Student: What chemical problem does this site on a DsrE family protein pose for an antibody?

Tutor: It mixes greasy and charged side chains. A binder has to shield the former from water without burying the latter unpartnered.

Student: The target sequence is MGETLHYHRILLVRARPGSDASLRGQRRVEAWRNEKARMLVFFHGEGVEHADGEPSTAWRRLAGWHGVSLAVCSGSWIRRHDQPPPEPFVLSSLVEFWNVAIDAREVACFGVADDG

The starting antibody Fv is VH: EVKLVESGGGLVKPGGSLKLSCAASGFTFSKALVSWVRQTADKRLEWVASILGIEFTEYSGSVKGRFTISRDIARNILYLQMSSLRSEDTAMYYCARFDVSLFTFTYWGQGTLVTVSA VL: DVVVTQTPLSLPVSLGDQASISCRSSQSVYSKNGNYFLEWYLQKPGQSPKLLIYKASNRFSGVPDRFSGSGSGTDFTLKISRVEAEDLGVYYCFQLNNDTLTFGGGTKLEIK

How do we compare candidates?

Tutor: Against the parent, the best design so far. The structures are predictions, and every binding verdict is computed from their interfaces, not measured. H: and L: mark the antibody's heavy and light chains, target residues have no prefix, and numbering is sequential along each chain.

Student: Does the H:G53K+L:K32S variant lose affinity for the target?

Tutor: No, it gains predicted affinity and becomes the parent. In CDR-H2, lysine reaches V107, where glycine has no lasting contact. In CDR-L1, serine trades a salt bridge to E96 for a hydrogen bond. Either substitution could be responsible.

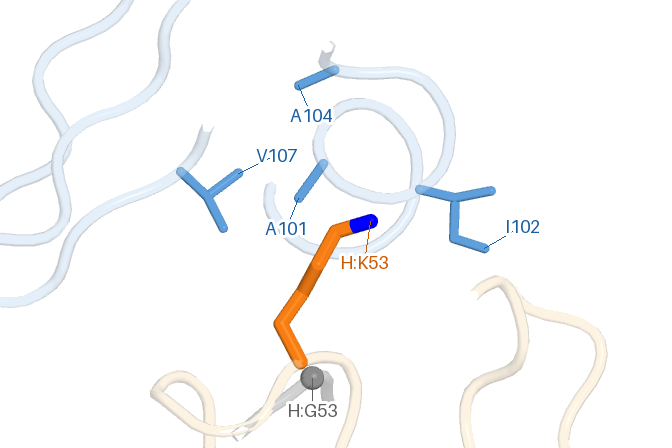
H:G53K near A101, I102, A104 and V107, with the old side chain gray, the new orange and the target blue. Throughout, dashed lines are the polar contacts of just the one model drawn; the text goes by what most predictions agree on, which may be fewer bonds.

Student: What is your best estimate for H:V100Y?

Tutor: It greatly weakens binding, by this estimate. The CDR-H3 valine rests against W98 and N99, while the variant has no reliable pose. Tyrosine's ring may be too bulky there.

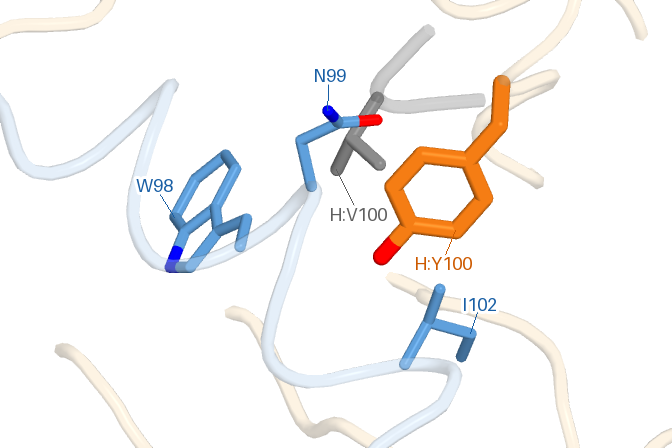
H:V100Y beside W98, N99 and I102.

Student: Is L:Y30N expected to enhance or reduce affinity?

Tutor: It is expected to reduce it. The tyrosine lies against S93 and E96 and hydrogen-bonds to E96. Asparagine may lack the reach, but its pose is too uncertain to tell.

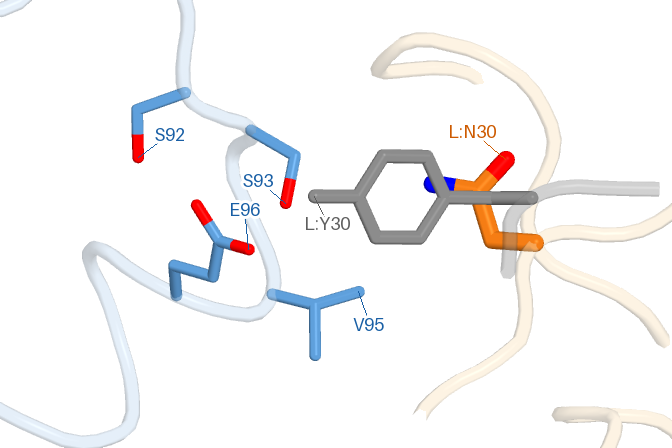
L:Y30N near S92, S93, V95 and E96.

Student: Does binding survive H:L52S intact?

Tutor: No, predicted binding weakens sharply, and no dependable pose emerges. Leucine covers W98, A101 and I102, a nonpolar helix face that small, polar serine would probably leave exposed.

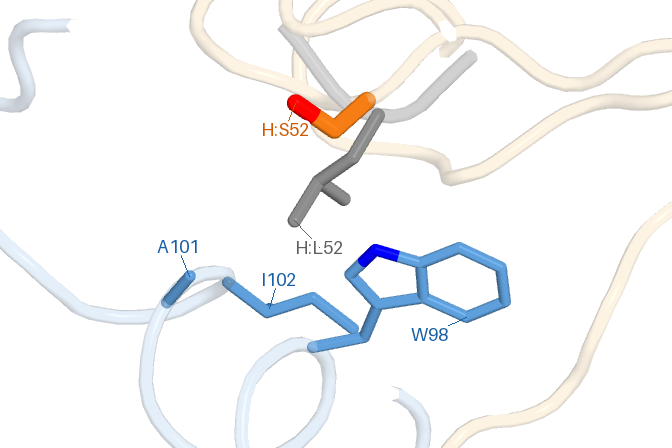
H:L52S laid onto the parent's pose, with W98, A101 and I102.

Student: Does H:L33V cost affinity?

Tutor: No, computed affinity rises, so we carry it forward. Both residues touch W98 from CDR-H1. Elsewhere, L:F37 gains E96, and L:D99 switches its hydrogen bond from the G75 backbone to S76. Perhaps the shorter side chain lets the interface settle differently.

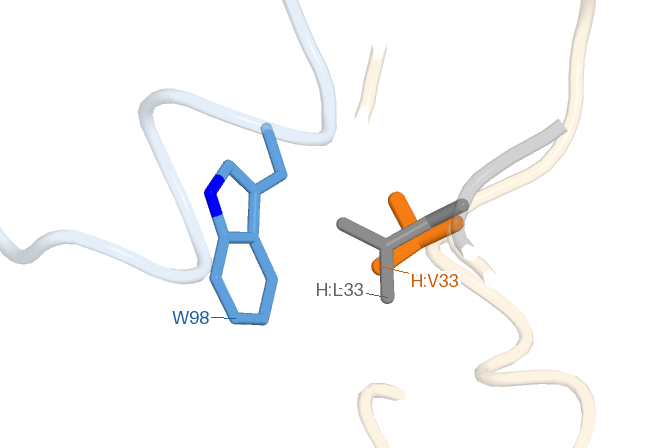
H:L33V against W98.

Student: Would you estimate that L:Y30S strengthens, weakens or preserves binding?

Tutor: It weakens it considerably, by this estimate. Serine keeps none of tyrosine's hold on S93 and E96, and L:S32 and L:F37 also lose E96. In this parent, the ring may support its neighbors' contacts.

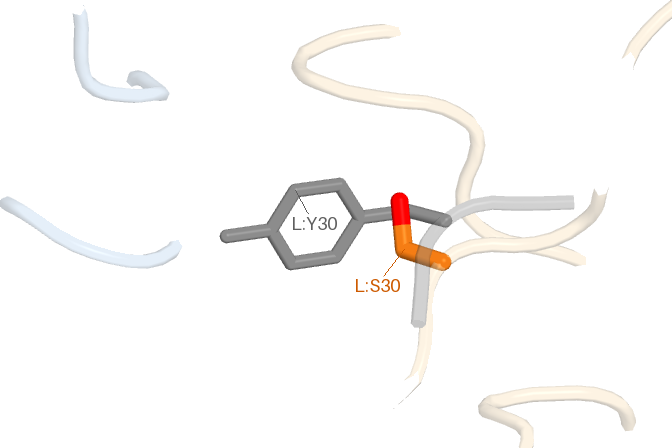
L:Y30S with the parent laid onto the new pose, no target residue being close enough to draw.

Student: Which way is L:L96P expected to move affinity?

Tutor: It is expected to raise it, giving a new parent. Proline touches V95 as leucine does, and might stiffen CDR-L3. The contacts don't explain the gain: L:Y30 actually lets go of S93 and E96, so those interactions are not always needed.

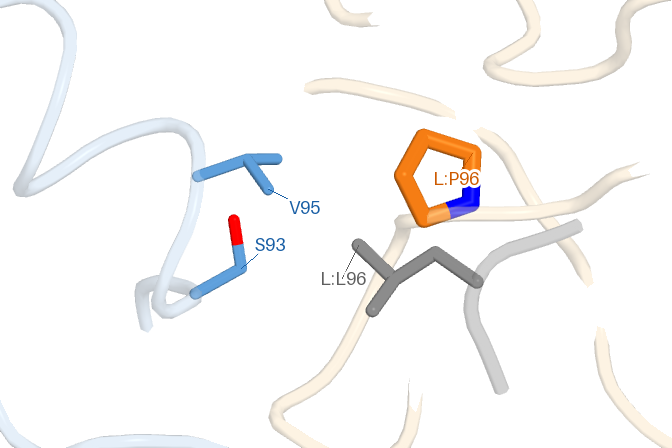
L:L96P near S93 and V95.

Student: Does binding hold up under H:F56S+H:F98V?

Tutor: No, modelled binding falls steeply. H:F56 covers L12, F97, A101 and V107, whereas serine only grazes F97 and W98. Valine gives up H:F98's contacts with V95 and W98. Lost hydrophobic burial is the likely cause, though we cannot apportion it.

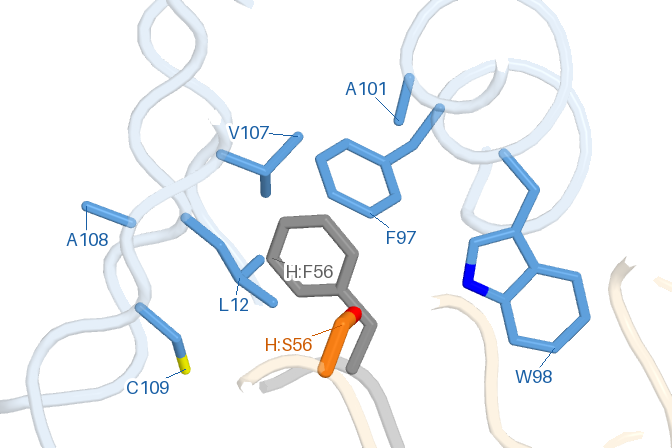
H:F56S near L12, F97, W98, A101 and V107.

Student: Does the H:V33N+L:D99S variant lose affinity?

Tutor: Yes, predicted affinity drops. Asparagine still meets W98, but sets a polar amide against it. Serine forfeits the aspartate's salt bridge to R79 and hydrogen bonds to H44 and S76. Both changes could hurt.

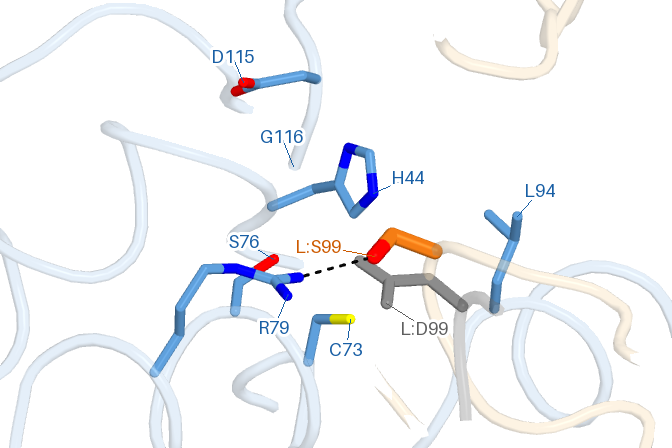
L:D99S near H44, C73, S76, R79 and L94.

Student: What is your estimate for L:P96F+L:L101I?

Tutor: Much weaker binding, by this estimate. Phenylalanine keeps V95 and adds L94, but isoleucine scarcely reaches W98, which L:L101 rests against. The ring may crowd the interface, or the altered branching may fit poorly.

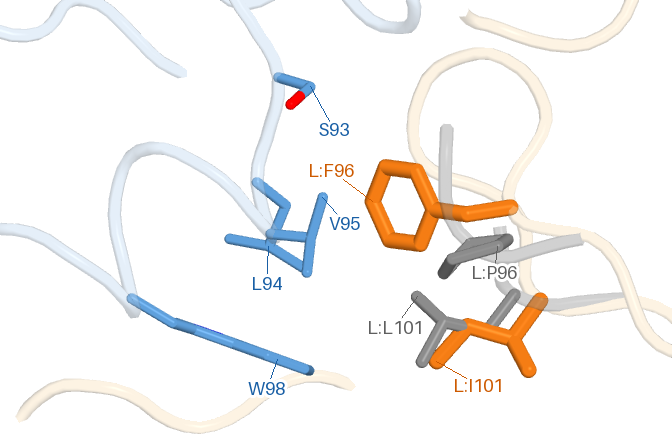
L:P96F+L:L101I near S93, L94, V95 and W98.

Student: Is H:V33L+H:F98W expected to enhance or reduce affinity?

Tutor: It is expected to reduce it greatly. Both larger residues keep their contacts, and the new tryptophan hydrogen-bonds to N99. Yet H:L52, H:E58 and H:V100 all lose W98, suggesting that the added bulk pushes them away.

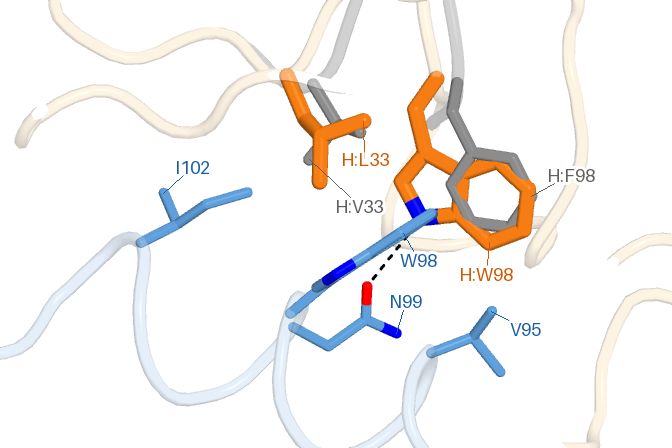
H:V33L+H:F98W around V95, W98, N99 and I102.

Student: Does binding come through H:V100K+H:F103P intact?

Tutor: No, it weakens in the prediction. Lysine gains I102 and a salt bridge to D103, but loses valine's W98 contact and backbone hydrogen bond to N99. Proline just brushes V95, where phenylalanine spans V95, E96 and N99. The new charge pair apparently cannot compensate.

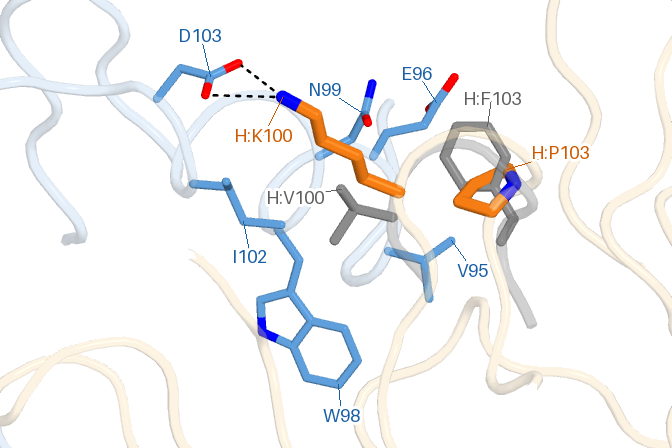
H:V100K+H:F103P near V95, E96, W98, N99, I102 and D103.

Student: Is affinity lost with H:F98L+L:N97A?

Tutor: Yes, computed affinity declines. Leucine retains W98 but misses V95, while both light-chain residues sit at the fringe of S74 and S93. I suspect the missing ring, although the pair doesn't isolate it.

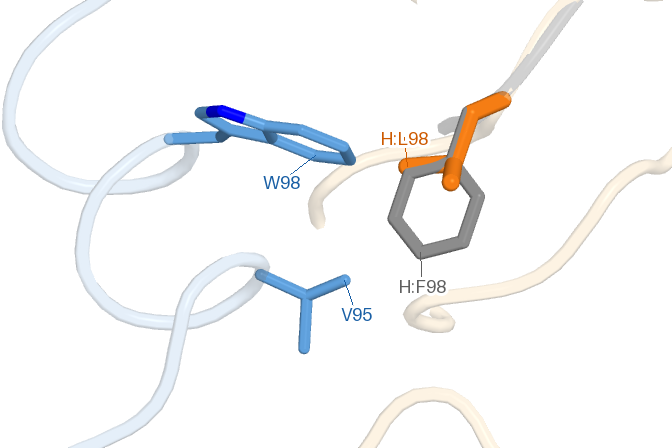
H:F98L beside V95 and W98.

Student: Could you estimate the effect of H:F56I+H:F103Y?

Tutor: It strengthens binding, by this estimate, and becomes the parent. Isoleucine keeps L12 and F97 but releases A101 and V107. Nearby, H:I54 picks up V107 and H:K53 hydrogen-bonds to the A101 backbone. Tyrosine preserves the contacts with V95, E96 and N99. CDR-H2 may sit more snugly, but neither substitution earns sole credit.

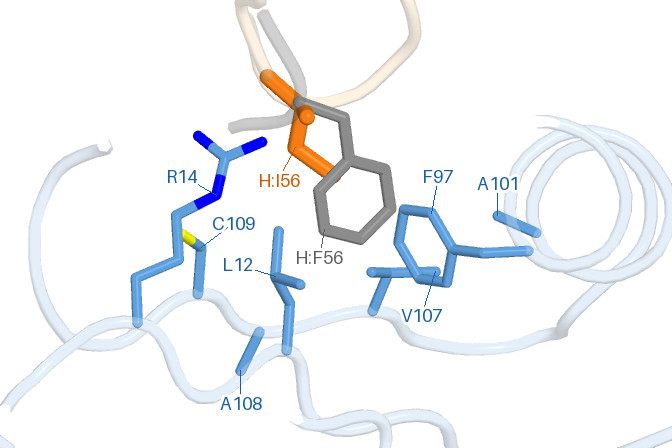
H:F56I near L12, F97, A101 and V107.

Student: Should we expect H:L52T+L:D99E to enhance or reduce affinity?

Tutor: Expect a large reduction. Threonine keeps W98 but loses I102. Glutamate still pairs with R79 and S76, yet loses H44, C73 and L94. Preserving charge seems not to preserve fit, though the threonine may matter as much.

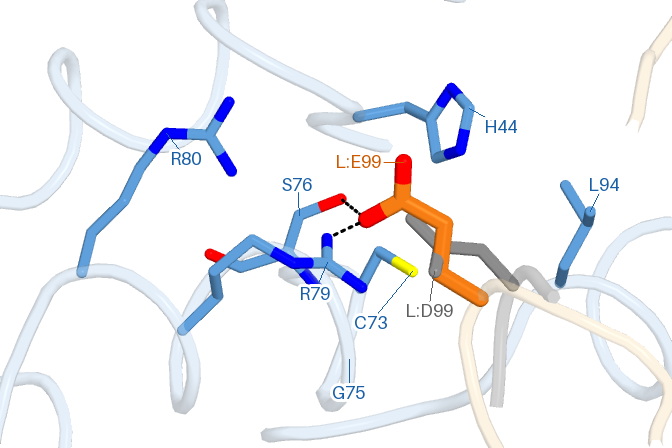
L:D99E near H44, C73, S76, R79 and L94.

Student: Does binding survive H:S50R+L:P96A?

Tutor: No, predicted binding is far weaker, with no trustworthy pose. In the parent, the serine touches W98 and the proline V95. A long, charged arginine may not fit there, and alanine may loosen CDR-L3.

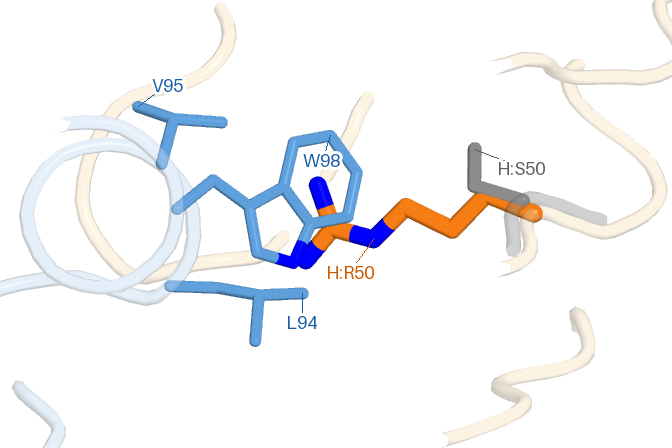
H:S50R laid onto the parent's pose, with L94, V95 and W98.

Student: Which design comes out best overall?

Tutor: The one carrying H:L33V+H:G53K+H:F56I+H:F103Y+L:K32S+L:L96P. Its modelled interface is confident, and it is predicted to bind far better than the start.

Its sequence is VH: EVKLVESGGGLVKPGGSLKLSCAASGFTFSKAVVSWVRQTADKRLEWVASILKIEITEYSGSVKGRFTISRDIARNILYLQMSSLRSEDTAMYYCARFDVSLYTFTYWGQGTLVTVSA VL: DVVVTQTPLSLPVSLGDQASISCRSSQSVYSSNGNYFLEWYLQKPGQSPKLLIYKASNRFSGVPDRFSGSGSGTDFTLKISRVEAEDLGVYYCFQPNNDTLTFGGGTKLEIK

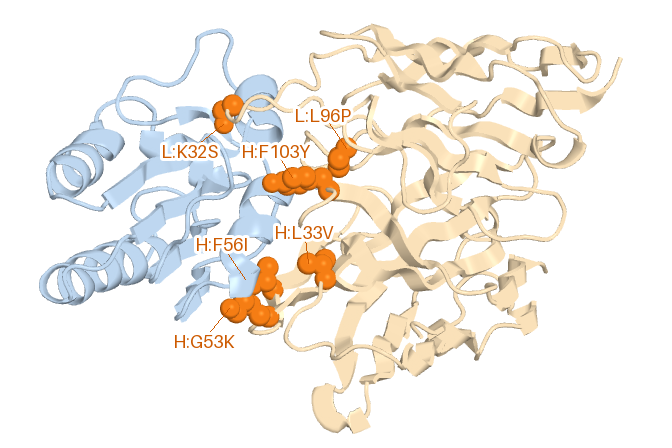
The final complex, with the target pale blue, the binder pale orange and the changed side chains as orange spheres.

Student: So what does this target want from a binder?

Tutor: The predictions favor a close hydrophobic fit around V95, W98 and I102: valine at H:33 and H:100, leucine at H:52 and L:101, phenylalanine at H:98, a ring at H:103 and proline at L:96, with H:50 staying small. Isoleucine at H:56 suits L12 and F97.

Around that core, they favor aspartate at L:99 for H44, S76 and R79, glutamate at H:58 for R14, and lysine at H:53 for the backbone of A101, I102 and A104. Several of these preferences rest only on paired substitutions or modelled contacts.

They disfavor extra bulk around W98, small polar replacements for the hydrophobic residues, and shortening L:Y30, even though it has no steady contact in the final model. A new salt bridge or hydrogen bond does not appear to repay lost packing.